Q: The target is an Hpt domain-containing protein from a Gemmatimonadota bacterium: MNETVVIDMKAIERLHEWGGKRLVAQMIDLFLQQAPQRVDGLRQGLANGDVETVERSAHSLKSTAGNLGATELSDLAGKAESAASQRDLATVRSLLAGIEAEYARARDALAVMEGAAP

The starting antibody, numbered sequentially along each chain, is: VH: EVQLVESGAEVKKPGASVKVSCKASGYTFTSILIHWVRQAPGQRLEWMGWINPKSGITKYSQKFQDRVTITRDTSASTAYMELSSLRSEDTAIYYCARDYPLDEDDLNYRSYLVLAYWGQGTLVTVSS VL: QSALTQPASVSGSPGQSITISCTGTSSDIRNGGYVSWFQQHPGKAPKLMLYDFTKRPSGVSSRFSGSKSGNTASLTISGLQAEDEADYYCSSVGSDLTVVFGGGTKLTVL

In silico complex, binder last:
């Protein structure tokens, strides 16, 4: 497996305790449907100098990734949110490549997990 | 019972494309990954990629990523593999395969990418 | 990208036990990469015999067992029978959620 844990399974286990496999599947589906738009929001907000869109997109990505245990993605999104709250788009721009890479890793892991649930 | 029925054999010329279908039945098509695997005559199995049929998200083998496209039609419970720019070395049997489902009591969501159910295979012959 | 090495062939007599090895060239197996084993008779699709190193799907004989040691997974067939003559492949899951197959082992029952 990956040298870095992509999904912290404790988060998945907590969701499972709360709402079973159905809740886990619903939360994964929500992430897979919406996270691409949040990553696009970061890219577009940076290109347009739109600090508010960057902050909102980073916040949403941090929260949805965190709920699913995509810890590295959530941490990077949190740094982007914090930088955007201070209007520091240069820092957000420096984080973007890492965010995109961790999004791709989380997306692949969650897509496989979703496609294993009967 | 789970069944994967693939489309019929194909004969193609170099440079053409081929699209193989895999119709699934006996389970909820959107709930489980589909893989594509090929095997040239007398050669090893080669994994080409998977698709999550619900989301349409795919992952490809590095070897094939520039030429393969895996898709699905959820209303037809059918997955597709299209391979472009065919060469003679692409002559092979192309299989679809379904992942093994997790047990409802199994909390280890990491026991997957297990190719449990296989189609009958589709022979694609590429010759001039 | 990982590679899996299997012996090209093994042979045994009816009633004997044989073992087929599957060795990774990286940390795939050692660090929890999941290994499956497949049996393939001529002209047929592969059949899953073991997954997660040692687990048997329903309908697979207990004569088929698996083990893992270091970077090597093994398939053992006890009480060898004529119908066991086939090609055997291992597979593992890469860290990038891709699948790789070994080169296959031809089992001959003498």

A: All structures and binding outcomes here are computed, not measured.

Q: Heavy Ile32 grazes target Gly115. Does Ile32→Asp weaken the hold?

A: Yes, the predicted hold is far weaker, and no reliable pose emerges. A charge may be poorly tolerated in this hydrophobic position.

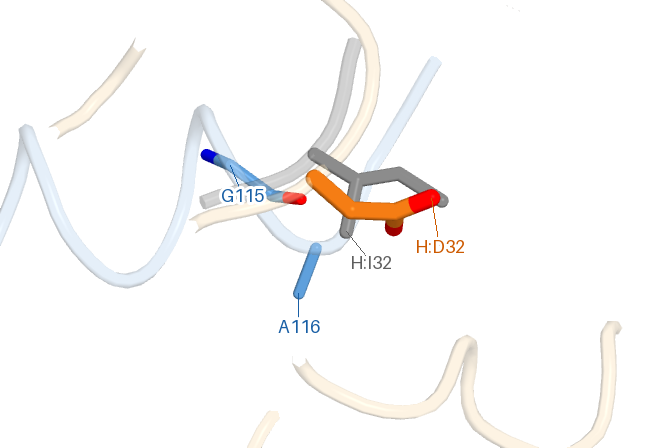
Heavy Ile32→Asp near target Gly115 and Ala116, with the old side chain gray, the new orange and target residues blue. In every panel, a dashed line is a polar contact in that particular model; the description keeps to bonds found in a majority of the models.

Q: Light Gly33 makes no lasting contact. Should I prioritize Gly33→Asn?

A: No particular reason; predicted binding is about unchanged. Asparagine does not engage the target either.

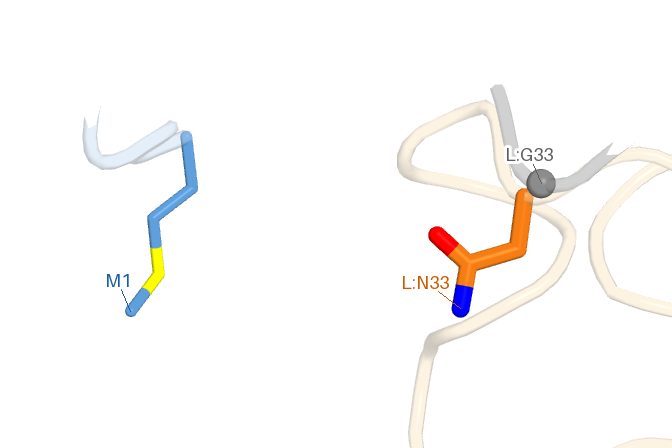
Light Gly33→Asn with target Met1.

Q: Heavy Tyr109 rests against target Met9 and Met113. How does Tyr109→Val compare with the working design?

A: It probably underperforms, and its pose is uncertain. Valine is likely too short to replace a ring spanning two methionines.

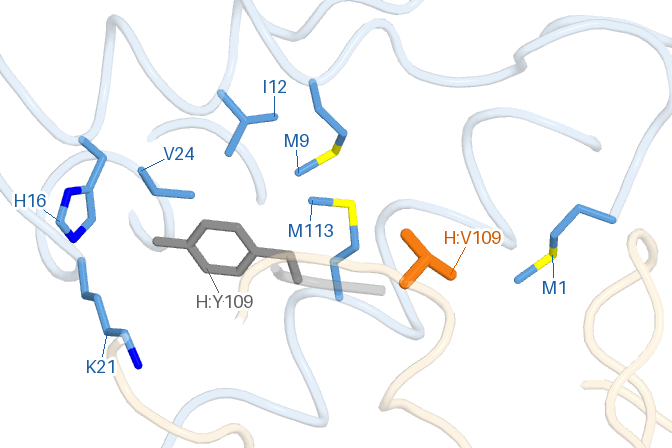
Heavy Tyr109→Val, overlaid on the earlier pose, with target Met9 and Met113.

Q: Heavy Ser55 and Asp99 brush target Glu114 and Gly115, respectively. Does Ser55→Arg + Asp99→Ser loosen the hold?

A: No, the predicted hold is far firmer, and this becomes the working design. Arg55 forms salt bridges with target Asp29 and Glu114 and lies against Leu32, taking over contacts from heavy Lys54 and Ile57. Ser99 makes no lasting contact. A long, positive side chain plausibly suits this acidic pair, though either mutation could contribute.

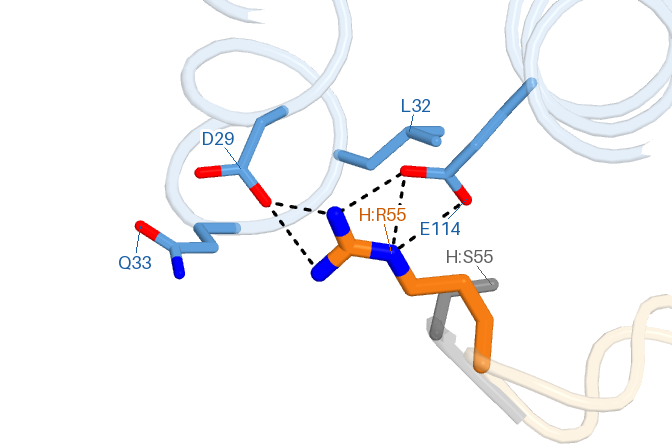
Heavy Ser55→Arg with target Asp29, Leu32 and Glu114.

Q: Heavy Ile32 skims target Gly115, and light Leu97 sits against target Asp108 and Ala109. Is heavy Ile32→Ala + light Leu97→Arg worth prioritizing?

A: No, predicted binding falls sharply. Ala32 still skims Gly115, while Arg97 meets target Ala109 and Val112 without pairing with Asp108. Heavy Leu33 loses its backbone hydrogen bond to Gly115. Either lost hydrophobic side chain could be responsible.

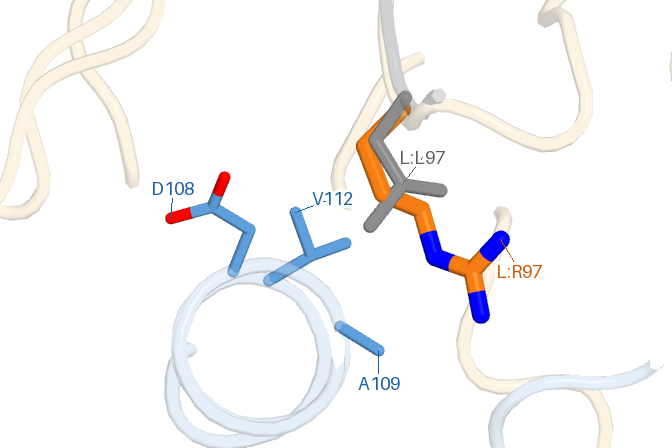
Light Leu97→Arg with target Asp108, Ala109 and Val112.

Q: Heavy Leu33 covers target Val112 and Gly115, bonding to the latter's backbone, and heavy Leu107 touches target Glu13. Evaluate Leu33→Arg + Leu107→Thr.

A: It probably underperforms by far, with no dependable pose. Burying a charge against Val112 may be costly, but Thr107 could share the blame.

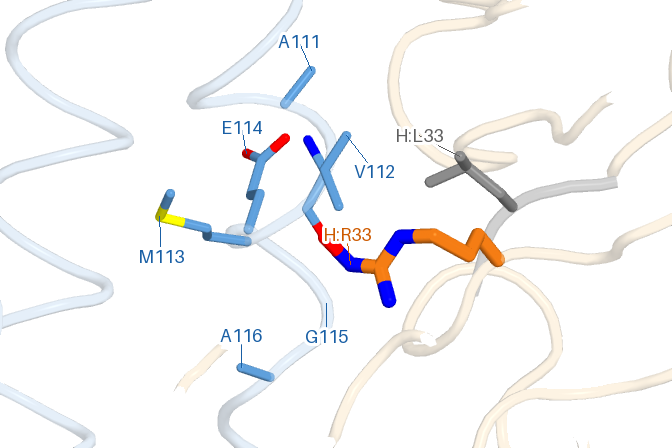
Heavy Leu33→Arg with target Val112 and Gly115.

Q: Heavy Tyr109 now touches target Ile7, Met9, Ala109 and Met113, with heavy Leu33 still on Val112 and Gly115. Does Leu33→Phe + Tyr109→Gln reduce the hold?

A: Yes, greatly, in the prediction, and the pose is unresolved. Phenylalanine may crowd its site, while glutamine offers the methionines less hydrophobic surface.

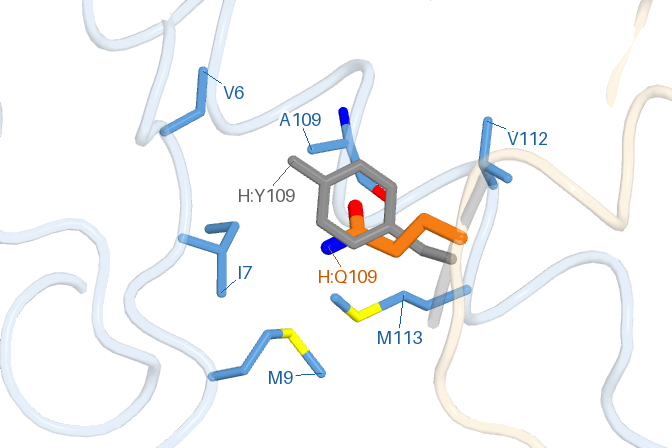
Heavy Tyr109→Gln with target Ile7, Met9, Ala109 and Met113.

Q: Heavy Asp105 just reaches target His16. Should I prioritize Asp105→Ile?

A: Yes, predicted binding rises, and the mutation is kept. Ile105 nestles against target Ile12 and His16, a helix face that seems to prefer a hydrophobic partner. Heavy Leu102 and Asp103 also gain backbone hydrogen bonds to target Ala116 and Lys21, respectively.

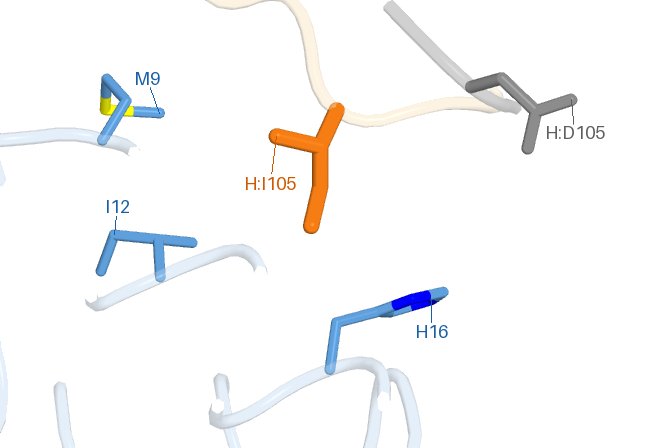
Heavy Asp105→Ile, with the old binder overlaid on the new pose, near target Ile12 and His16.

Q: Neither heavy Tyr100 nor light Val93 engages the target. How does heavy Tyr100→Arg + light Val93→Arg compare?

A: It probably outperforms the working design, which it replaces. Arg100 makes no lasting contact, and Arg93 only grazes target Val5. The benefit may be indirect: heavy Ile32 reaches target Ala116, heavy Ile105 reaches Val24, and heavy Tyr109 hydrogen-bonds to Ala109's backbone.

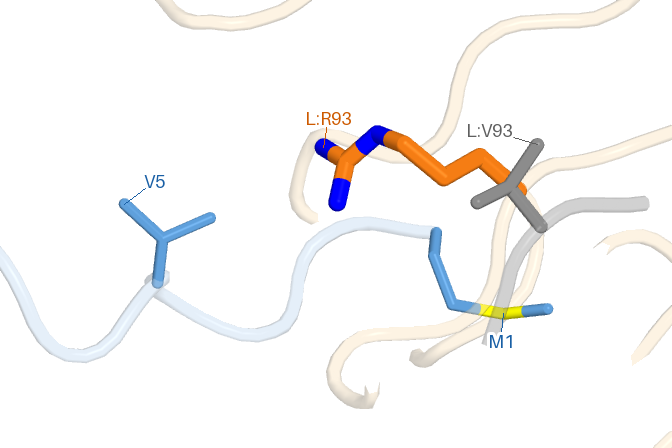
Light Val93→Arg with target Met1 and Val5.

Q: Heavy Ser31 touches target Pro118, and heavy Leu33 holds target Val112 and Gly115. Does Ser31→His + Leu33→Phe weaken the grip?

A: Yes, the predicted grip is far weaker. The pose shifts, His31 only brushes target Gly115 and Ala116, and Phe33 keeps Val112 but loses the backbone bond. The added bulk may push the target's tail away.

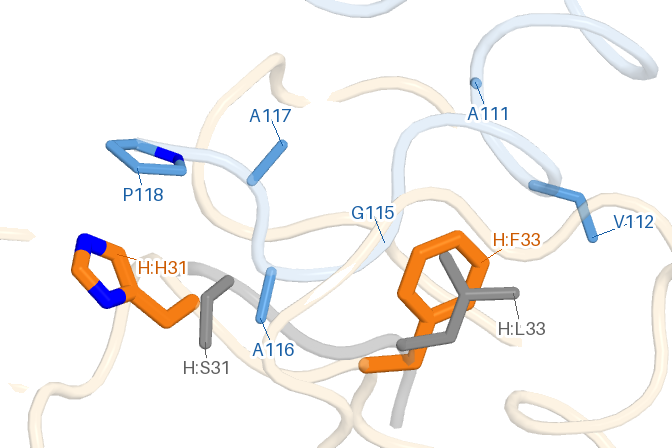
Heavy Ser31→His + Leu33→Phe with target Val112, Gly115, Ala116 and Pro118.

Q: Heavy Ser31 meets target Pro118, while heavy Leu102 rests on target Ala116, backbone bonded to backbone. Should I prioritize Ser31→Thr + Leu102→Phe?

A: No, predicted binding falls. Thr31 merely skims target Glu114 through Ala117, and Phe102 retains only the backbone bond. Heavy Tyr112 loses target Met113 and Ala116, suggesting that the larger residues disturb the fit.

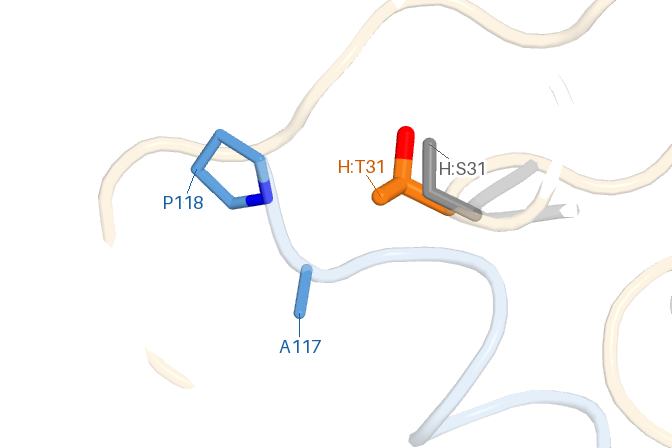
Heavy Ser31→Thr with target Ala117 and Pro118.

Q: Heavy Arg55 bridges target Asp29 and Glu114 and touches Leu32. Evaluate the reversion Arg55→Ser.

A: It probably underperforms. Serine only brushes Glu114, and both salt bridges vanish, although light Arg93 gains one with target Glu3. This single mutation supports a contribution from Arg55 itself.

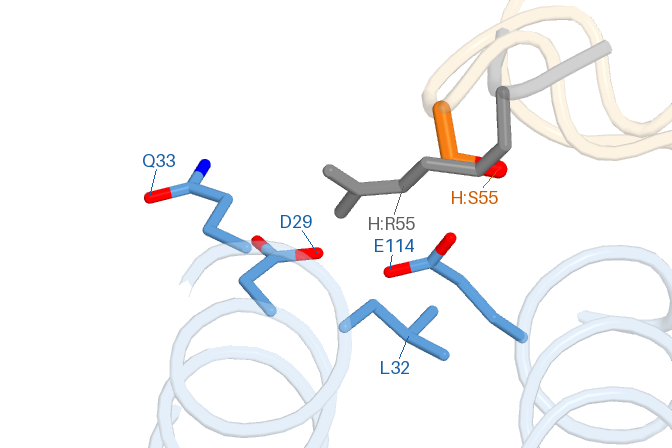
Heavy Arg55→Ser with target Asp29, Leu32 and Glu114.

Q: Light Ser27 grazes target Met1, and light Gly33 has no partner. Does Ser27→Arg + Gly33→Val reduce the hold?

A: No, the predicted hold is about the same, so neither is kept. Neither new residue engages the target, and a few heavy-chain contacts with target Pro118 and His16 lapse without apparent cost.

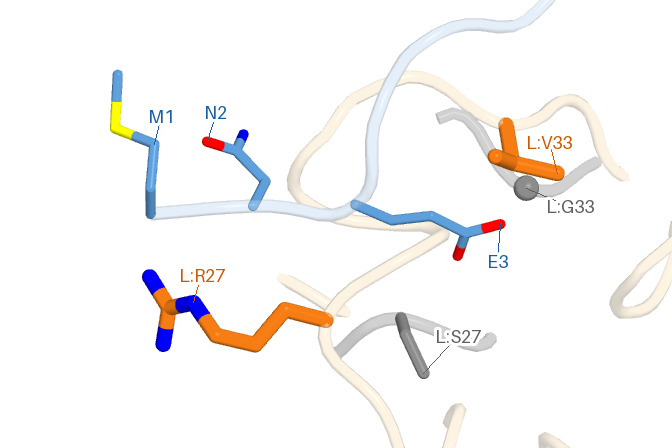
Light Ser27→Arg + Gly33→Val with target Met1, Asn2 and Glu3.

Q: Light Ser26 and Arg30 make no lasting contact. Should I prioritize Ser26→Leu + Arg30→Leu?

A: No particular reason; predicted binding hardly moves. Both leucines seem too distant to find a partner.

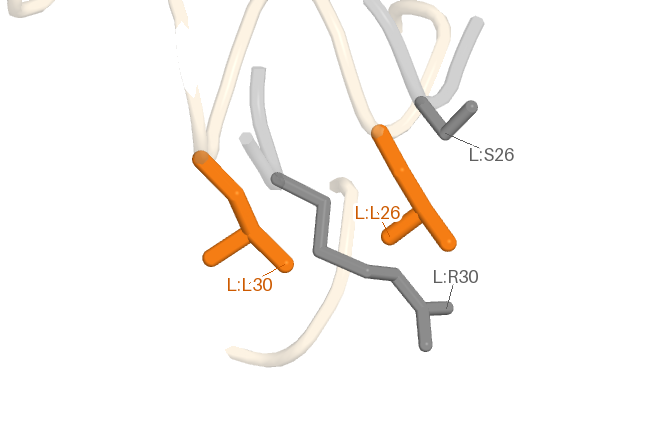
Light Ser26→Leu + Arg30→Leu, with no target residue close enough to draw.

Q: Heavy Leu33 contacts target Val112 and Gly115, and heavy Ile57 lies against target Arg107 and Ala111. How does Leu33→Phe + Ile57→Asp compare?

A: It probably falls far short, with no trustworthy pose. Aspartate may sit badly against Ala111 despite Arg107 nearby. Every mutant carrying Phe33 fares much worse, but each has a second mutation too.

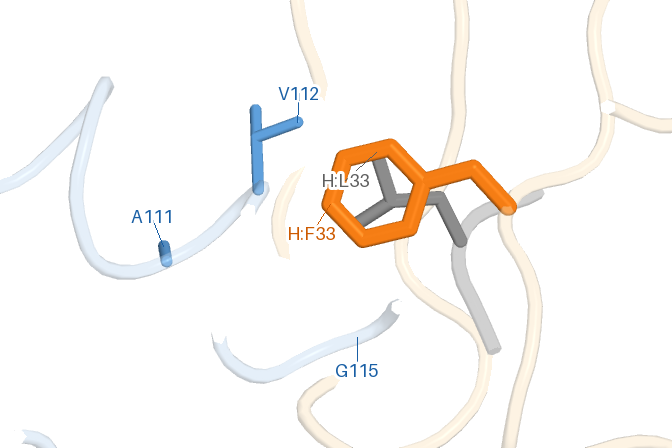
Heavy Leu33→Phe with target Ala111, Val112 and Gly115.

Q: Heavy Asn52 hydrogen-bonds to target Glu114 and Ala111's backbone, and heavy Ile105 touches target His16, Lys21 and Val24. Does Asn52→Gln + Ile105→Val loosen the hold?

A: Yes, the predicted hold is reduced. Gln52 keeps the Glu114 bond but loses the one to Ala111, and Val105 falls out of contact. Length may matter at both sites, with glutamine too long and valine too short.

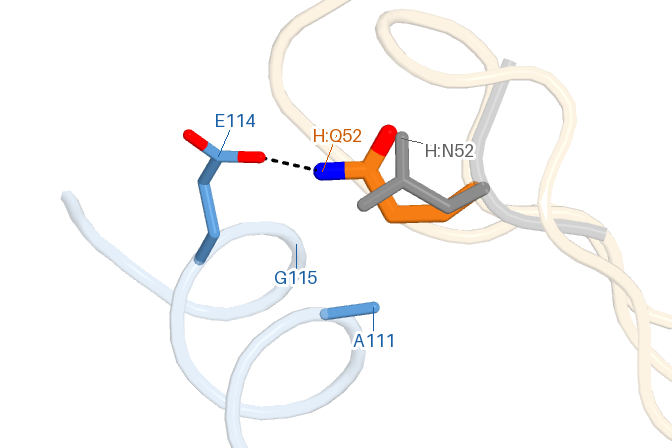
Heavy Asn52→Gln with target Ala111, Glu114 and Gly115.

Q: Heavy Lys54 brushes target Asp29 and Glu114, while light Val100 has no partner. Should I prioritize heavy Lys54→Leu + light Val100→Phe?

A: No, predicted binding falls. Leu54 rests against Glu114, and Phe100 stays off the target. Losing a positive charge near the acidic pair may hurt, but the contacts do not settle it.

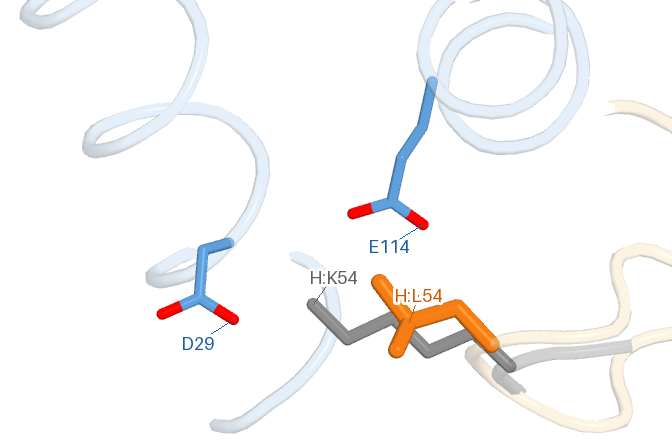
Heavy Lys54→Leu with target Asp29 and Glu114.

Q: Which design is best overall?

A: The one carrying heavy Ser55→Arg + Asp99→Ser + Tyr100→Arg + Asp105→Ile and light Val93→Arg. It is predicted to bind far better than the start, with a confidently modelled interface: VH: EVQLVESGAEVKKPGASVKVSCKASGYTFTSILIHWVRQAPGQRLEWMGWINPKRGITKYSQKFQDRVTITRDTSASTAYMELSSLRSEDTAIYYCARSRPLDEIDLNYRSYLVLAYWGQGTLVTVSS VL: QSALTQPASVSGSPGQSITISCTGTSSDIRNGGYVSWFQQHPGKAPKLMLYDFTKRPSGVSSRFSGSKSGNTASLTISGLQAEDEADYYCSSRGSDLTVVFGGGTKLTVL

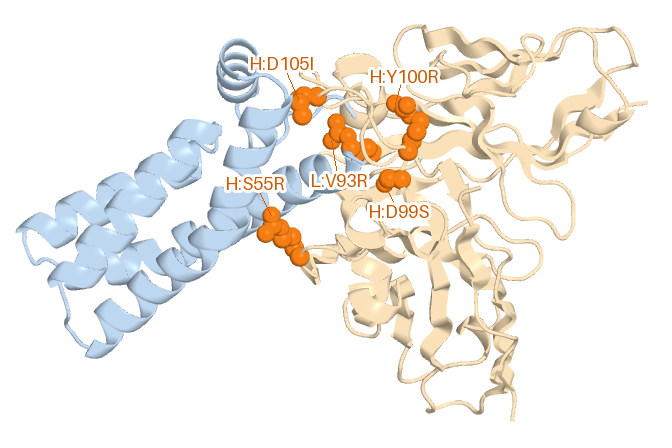
The final complex, with the target pale blue, the binder pale orange and side chains differing from the start as orange spheres.

Q: What does this target want from a binder?

A: The predictions favor hydrophobic cover on its helices: heavy Leu33, Trp50, Tyr112 and Leu113 around target Val112, a large aromatic at heavy 109 across target Met9 and Met113, and isoleucine at heavy 105 by target His16 and Val24. Heavy Ile57 and light Leu97 line the edge.

They also favor positive side chains facing its acids, with heavy Arg55 at target Asp29 and Glu114 and heavy Lys59 at Asp108. Heavy Asn52, Leu33 and Leu102 secure the target's backbone from Ala111 to Ala116.

They disfavor aspartate at heavy 32 and shrinking heavy 55 or 109. Paired mutations also caution against bulk at heavy 31, 33 and 102, and charge at heavy 33 and 57 or light 97. The mutations tried in the light chain's first loop make little predicted difference.